User: What is the target, and where does the binder sit on it?

Expert: The target is an SCP2 sterol-binding domain-containing protein from Deinococcus. Its site includes helical residues A94, A95, V97, L98, S99, L108, T109 and L112, strand residues T103 to R105, and loop residues N92, G100, G106 and P107. All structures and binding effects discussed here are computed, not measured.

User: The target sequence is: MTTPDSPAARLEARLFRVLTSAHSSPDADALVGRRAAITFQITDPDVTVRVSGRDGTQAVVTTGEAAREEDSDLTFGLSARVAHELWVGNLNPAAAVLSGQMTMRGPLTLALALAPGMRAMQAAYRAAVEEDGAAGRVSTPGA

The starting design, a 63-residue minibinder, is: NSSSLSSEEAEMIREMIAALRALAERAREMLENGEAPNEEEAREFLEQIEETIDELEEMLAAQ

Co-folded model of the target and the binder:
């Protein structure tokens, strides 16, 4: 089985690594502690990723059809370009929602509870961008 | 289970309220300055923020 070449497949692979890294410590993971799940529905290219702490013991990261088939407590919709700006730290999540660049469905209290984890997500994302750049892999729009 | 909130839970709720108030302030500034690309959606989000604050304050007041 060869590595997929499409922009969607490359972004999906990057985000799987990022989310797995960002959610690698279940004792400190708000999704695990709250038994909650979150989905990112990304467009241009179309990628869906989901992180579930619903079993209460660890975070489970899924992508593709598996991620689309399960509901979540919190769902964000955004383009890949907006996701990139968000996760490199150039765009504030609240500003993204206020500007219509990102949609959010679900309770705002859960989104706020996840805010401390945003720094770990951004650190993992920036590391993945650096890693992919060193390896010649590009999965973001315009990069 | 006689009390619905521990002191740690109440402190977390207070922190959420503070964050939501700051967010509401930003939303209001964007609307006043014409910086919201879709004013109707921004107002709907501001309403959600305000409703969430009210719910959290009711949780604290019930203690």
């Amino acid at each position: 089985m060869t590595t997929p070449d499409s922009p969607a497949a490359r972004l999906e692979a990057r985000l799987f690594r990022v989310l797995t890294s960002a959610h690698s410590s279940p004792d400190a993971d708000a999704l695990v502690g709250r038994r909650a799940a979150i989905t990112f529905q990304i467009t241009d290219p179309d990628v869906t990723v989901r992180v579930s702490g619903r079993d209460g013991t660890q975070a489970v990261v899924t992508t593709g059809e598996a991620a689309r088939e399960e509901d979540s407590d919190l769902t964000f919709g955004l383009s890949a370009r907006v996701a990139h700006e968000l996760w490199v730290g150039n765009l504030n999540p609240a500003a993204a929602v206020l500007s219509g660049q990102m949609t959010m469905r679900g309770p705002l209290t859960l989104a706020l509870a996840l805010a401390p984890g945003m720094r770990a997500m951004q650190a993992a994302y920036r590391a993945a961008v650096e890693e992919d750049g060193a390896a010649g892999r590009v999965s973001t729009p315009g990069a | 289970n006689s009390s619905s909130l521990s002191s740690e839970e109440a402190e977390m709720i207070r922190e959420m309220i503070a964050a939501l108030r700051a967010l509401a302030e930003r939303a209001r500034e964007m609307l006043e300055n014409g910086e919201a690309p879709n004013e109707e959606e921004a107002r709907e989000f501001l309403e959600q923020i305000e409703e969430t604050i009210d719910e959290l304050e009711e949780m604290l007041a019930a203690q």

How do they meet?

Expert: Mostly through nonpolar side chains. Any residue numbered above 63 is the target's, and every edit is to the binder. On binder helix 1, M16 touches L112 and A113, L20 touches L108 and L112, and L23, A27 and M30 gather around L98, with L23 also reaching A94. Loop residue P37 rests on S99. On helix 2, F45 covers V97, L98 and L108, I49 and T52 meet L108, and L56 meets T109. This is the first baseline, the design a variant must beat.

User: What does P37S/Q48I do?

Expert: Computed binding goes down, so the baseline stays. P37 lies against S99, while Q48 on helix 2 only grazes M104, G106 and L108. The variant has no reliable placement on the target, so its new contacts are unknown. Serine may loosen a loop that proline stiffens, and isoleucine lacks glutamine's hydrogen-bonding amide; either could matter.

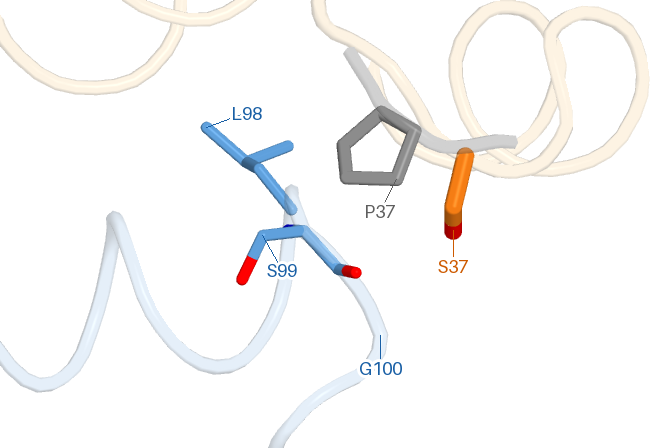
P37S near target L98, S99 and G100, with the old side chain gray, the new one orange and target residues blue. In every panel, a dashed line is a polar contact in that particular model; a bond that most other predictions lack is treated as absent in the text.

User: What about M16T/L56Y?

Expert: The modelled interaction gets stronger, and this becomes the baseline. T16 keeps no consistent hold where methionine touches L112 and A113, while Y56 lies on L112 instead of leucine's partner, T109. Elsewhere F45 gains M104, T52 gains T109, L20 loses L108, and Q48 gains a hydrogen bond to the L108 backbone. The broad tyrosine ring may suit the leucine surface, but the wider rearrangement cannot be assigned to either edit alone.

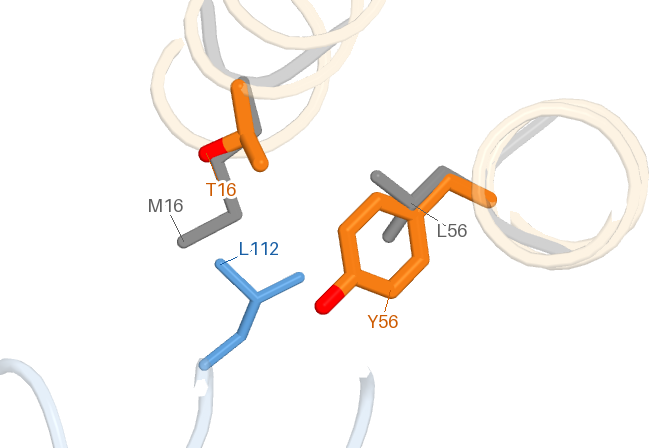
M16T/L56Y beside target L112, with the old binder laid onto the new pose.

User: How does Q48M/I49V fare?

Expert: It is far inferior by the score and is dropped. In the baseline, Q48 hydrogen-bonds to the backbone of G106 and L108, and both Q48 and I49 press against L108. The variant finds no dependable pose. Methionine cannot replace the amide's bonds and valine is a carbon shorter than isoleucine, so polar anchoring and packing may both suffer.

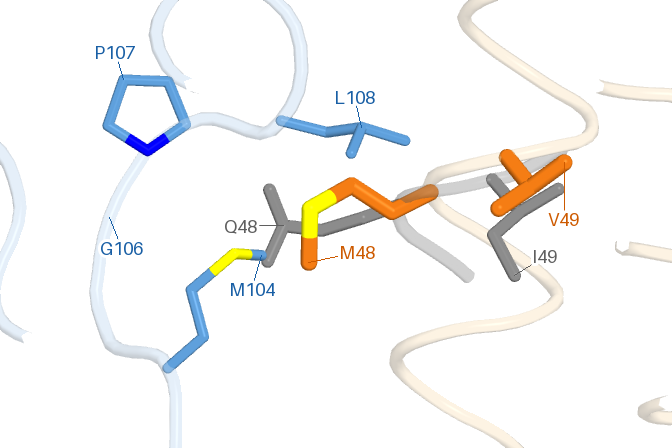
Q48M/I49V with target M104, G106, P107 and L108.

User: And L20M/A27M, on helix 1?

Expert: Computed binding goes down sharply, leaving the baseline unchanged. L20 sits against L112 and A27 just brushes L98; with two methionines, the binding position becomes uncertain. Both sites stay nonpolar, so shape is a likelier problem than polarity. Position 27 may lack room for a long chain, or position 20 may need leucine's branching.

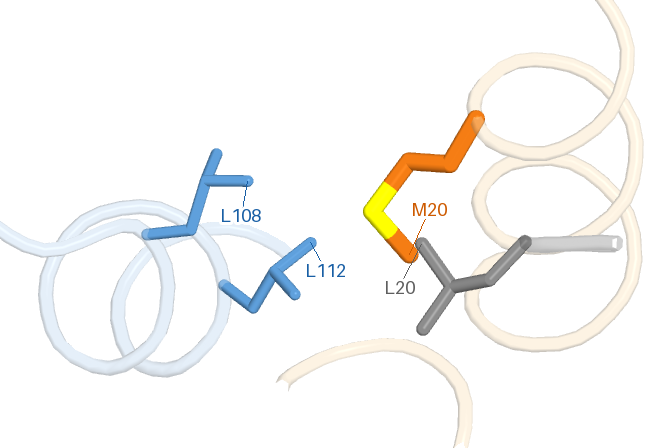
L20M near target L108 and L112.

User: What happens with P37K/F45A/E55S/Y56R?

Expert: The modelled interaction gets much weaker, and the edits are discarded. The original residues supply P37 on S99, F45 across V97, L98 and M104, a light touch from E55 on T109, and Y56 on L112. No trustworthy pose remains. Removing the phenyl ring and putting charged arginine where tyrosine meets a leucine are both plausible costs, though four simultaneous edits obscure the cause.

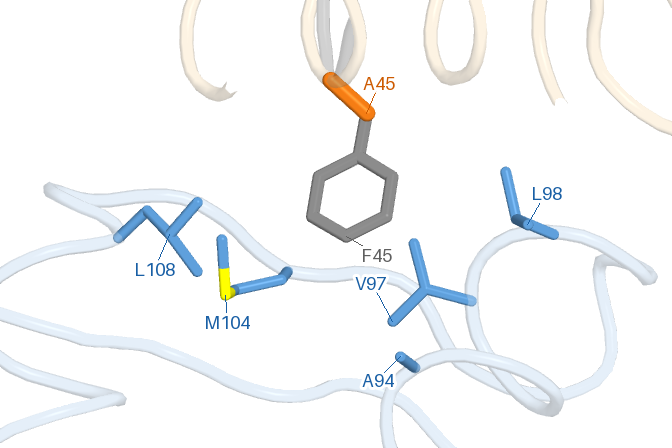
F45A with target A94, V97, L98, M104 and L108, the variant laid onto the earlier design's pose.

User: Where does Q48H/Y56L land?

Expert: Far inferior by the score, so it is set aside. It replaces Q48, which bonds to the G106 and L108 backbone, and Y56, which covers L112, and the resulting complex is poorly defined. Histidine can hydrogen-bond, but its reach and geometry differ from glutamine's. Leucine at 56 is compatible with a pose in the starting design, though there it is accompanied by M16.

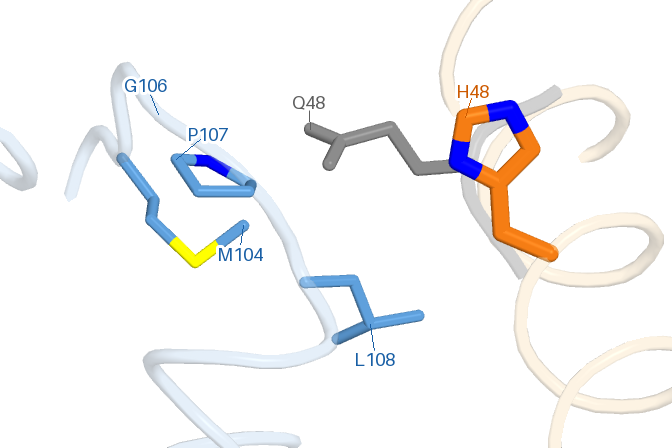
Q48H near target M104, G106, P107 and L108.

User: What is the effect of S2N/A42T?

Expert: Computed binding goes up, and both edits join the baseline. Position 2, in the N-terminal loop, has no lasting target contact as serine or asparagine. On helix 2, A42 has none either, whereas the larger T42 just reaches L98. That might extend the nonpolar contact a little, but so faint a touch does not really explain the gain.

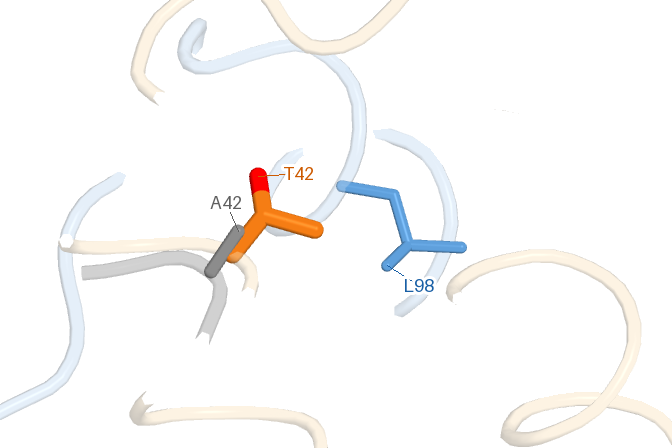
A42T beside target L98.

User: How about F45Y/T52S?

Expert: The modelled interaction gets far weaker, and the baseline holds. F45 lies on V97, L98 and M104, and T52 on T109; the variant cannot be placed with confidence. The chemical changes are small, one hydroxyl added and one methyl removed. The hydroxyl may fit poorly among nonpolar side chains, or the methyl may be needed against T109.

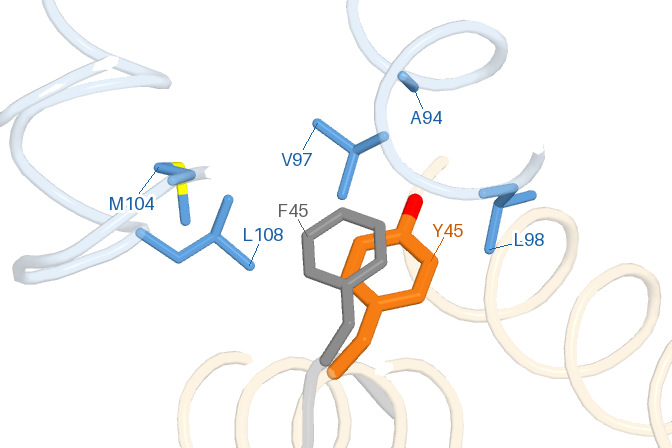
F45Y with target A94, V97, L98, M104 and L108, the variant laid onto the earlier design's pose.

User: And P37S/F45V/I49Y/T52V?

Expert: Computed binding goes down steeply, and none is kept. These positions contact S99, the V97/L98/M104 patch, L108 and T109, respectively, and the variant has no settled pose. Valine at 45 probably covers too little of the patch, and tyrosine one helical turn away may crowd L108 instead of compensating. Their separate effects are unknown.

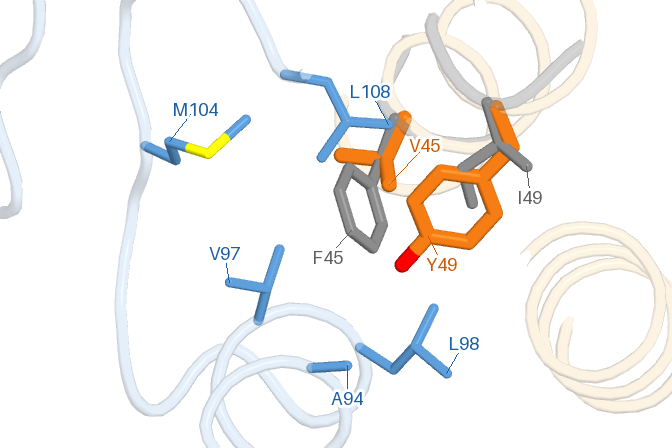
F45V/I49Y with target A94, V97, L98, M104 and L108, the variant laid onto the earlier design's pose.

User: What comes of L20M/L23Y/A27Q/Q48K?

Expert: The variant is far inferior by the score and goes no further. In the baseline, L20 meets L112, L23 meets A94 and L98, A27 skims L98, and Q48 bonds to the L108 backbone. Afterwards the placement is unreliable. Tyrosine and glutamine bring bulk and polar groups toward a greasy surface, while lysine swaps a neutral amide for a longer, charged chain. Any of these could contribute.

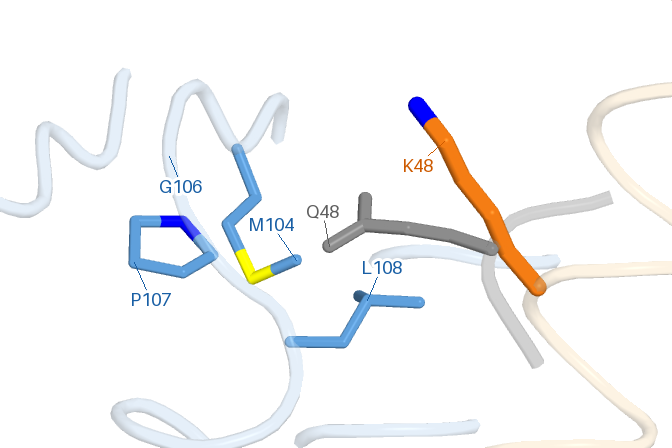
Q48K near target M104, G106, P107 and L108.

User: What does A27V/E55R give?

Expert: The modelled interaction gets much weaker, so the baseline stands. A27 and E55 only graze L98 and T109, yet the variant yields no convincing pose. Such light contacts explain little. Branched valine may crowd position 27 or strain the helix, and reversing the charge at 55 may also hurt.

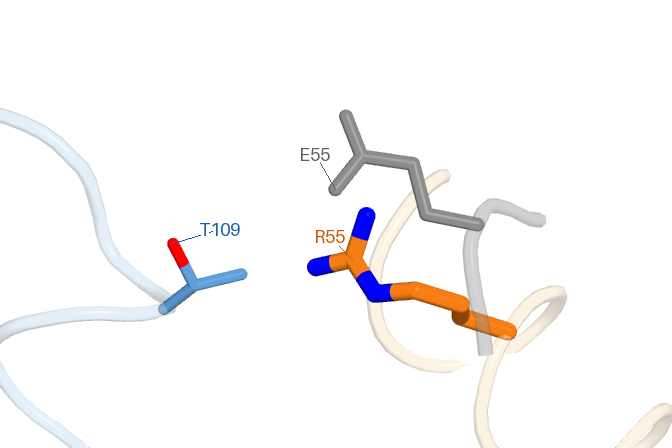
E55R beside target T109.

User: How does F45I/T52D compare?

Expert: Computed binding goes down a long way, and the pair is dropped. F45's contacts with V97, L98 and M104 and T52's with T109 give way to an uncertain pose. Isoleucine is hydrophobic but lacks the ring's flat reach, and aspartate puts a charge at a packing position. Nonpolar character alone may be insufficient at 45, though the aspartate could equally be responsible.

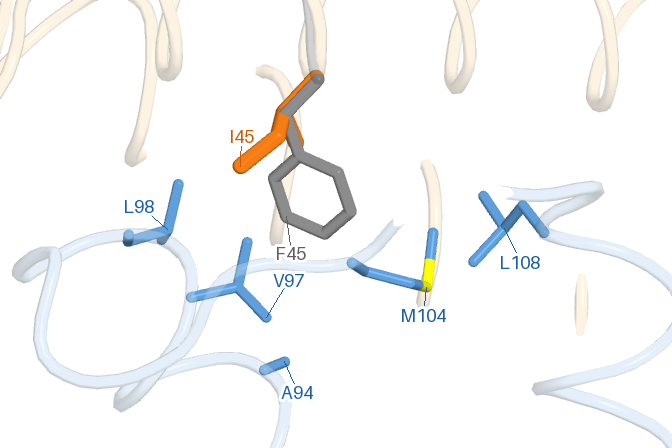
F45I with target A94, V97, L98, M104 and L108, the variant laid onto the earlier design's pose.

User: And S4P/I17V/A22V/L23F?

Expert: This is superior by the score, and all four edits carry forward. Loop position 4 and helix 1 positions 17 and 22 make no consistent target contact before or after. F23 keeps leucine's contacts with A94 and L98 and adds N92 and A95, while F45 gains A94. The small target alanines plausibly leave space for a ring to lie flat. That makes L23F the likeliest contributor, although no variant isolates it.

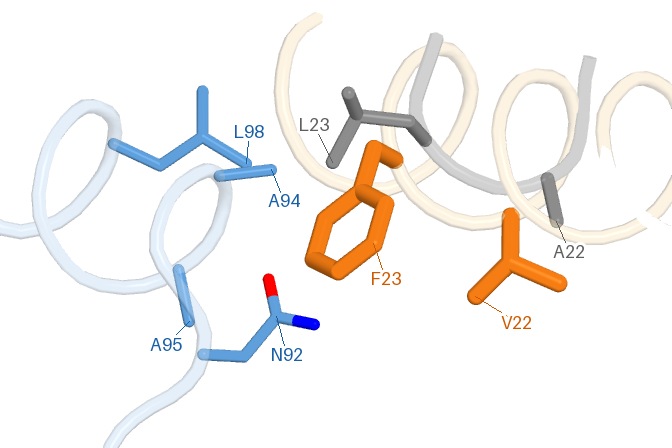
L23F and A22V with target N92, A94, A95 and L98.

User: What happens with E25Q/E55L?

Expert: The modelled interaction gets stronger, making this the baseline. Position 25 on helix 1 has no stable target contact either way, and L55 brushes T109 just as glutamate does, so the contacts do not account for the result. Removing two negative charges from an acidic binder might help, as might leucine's preference for helices.

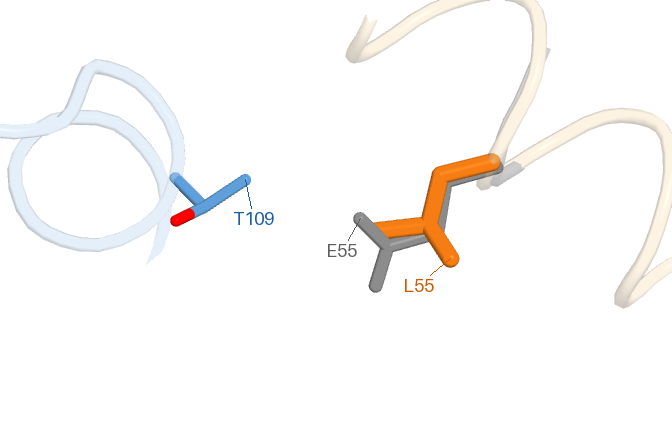
E55L beside target T109.

User: What about F23T/F45A?

Expert: Computed binding goes down heavily, and the baseline is retained. F23 spans N92, A94, A95 and L98, and F45 spans A94, V97, L98 and M104. With both rings gone, no credible pose emerges. Threonine and alanine are probably too short to cover the surface around A94 and L98 that the rings share.

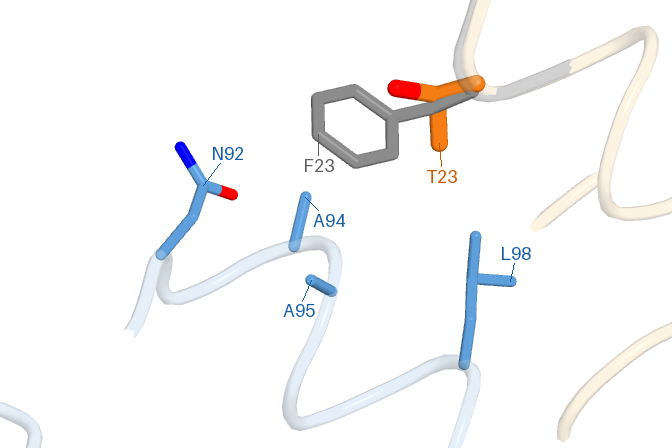
F23T with target N92, A94, A95 and L98, the variant laid onto the earlier design's pose.

User: How does R26L/A27I do?

Expert: It is far inferior by the score and is not adopted. R26 on helix 1 leans on L98, probably through the nonpolar part of its side chain, and A27 touches it lightly. The variant's position on the target is unresolved. Leucine may lack arginine's reach, and isoleucine may be too bulky at 27.

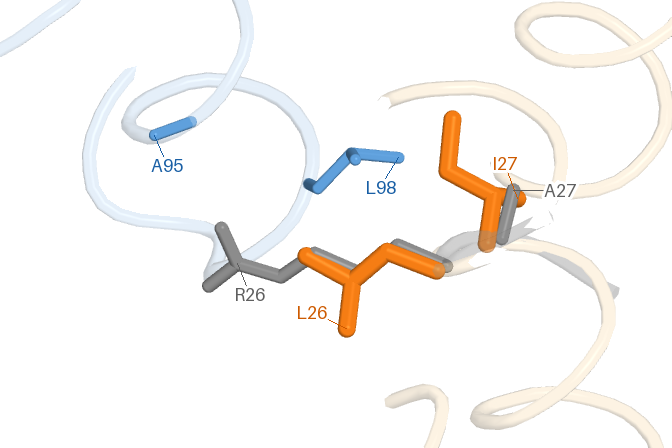
R26L/A27I with target A95 and L98, the variant laid onto the earlier design's pose.

User: And A27I/M30F?

Expert: The modelled interaction gets far weaker, so the baseline remains. M30 rests on L98 next to A27's light contact, and enlarging both leaves no well-defined pose. A rigid ring may fit less readily than flexible methionine. Every variant that enlarges A27 fares much worse, which suggests a tight space, though each carries another edit too.

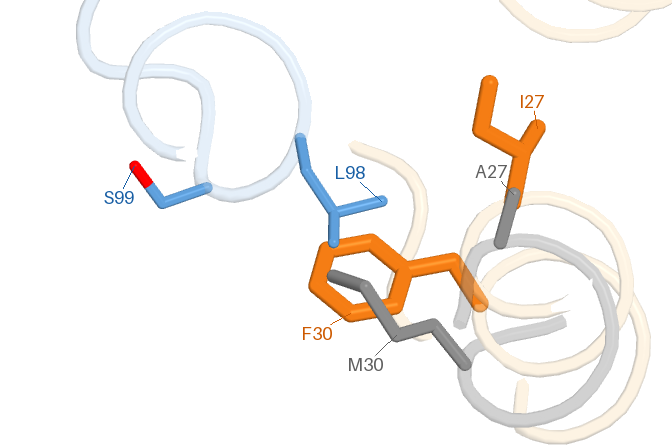
M30F/A27I near target L98 and S99.

User: Which design is best overall?

Expert: The baseline reached with E25Q/E55L, which carries S2N/S4P/M16T/I17V/A22V/L23F/E25Q/A42T/E55L/L56Y. It is far superior to the start by the score, and its predicted interface is confident. In that model, T16 also touches L112, and P37 reaches G100 as well as S99.

Its sequence is: NNSPLSSEEAEMIRETVAALRVFAQRAREMLENGEAPNEEETREFLEQIEETIDLYEEMLAAQ

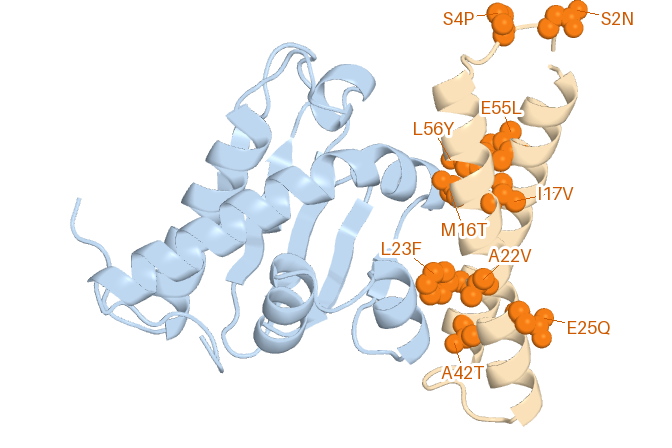
The whole final complex, with the target pale blue, the binder pale orange and side chains that differ from the start as orange spheres.

User: What does this target want from a binder?

Expert: The predictions favor close nonpolar packing around target L98, L108 and L112, with one polar anchor. Phenylalanines at binder positions 23 and 45 cover the surface around A94 and L98, flanked by the long chains of R26 and M30, with P37 against S99 and G100. Glutamine at 48 hydrogen-bonds to the backbone of G106 and L108, and isoleucine at 49 packs beside it on L108. T16, L20 and aromatic Y56 gather around L112.

They disfavor shrinking either phenylalanine, adding a hydroxyl at 45, replacing Q48, enlarging A27, and exchanging P37 or T52. Because every variant combines edits, these preferences are inferences, best supported at 27, 45 and 48, where several different replacements all accompany weaker computed binding.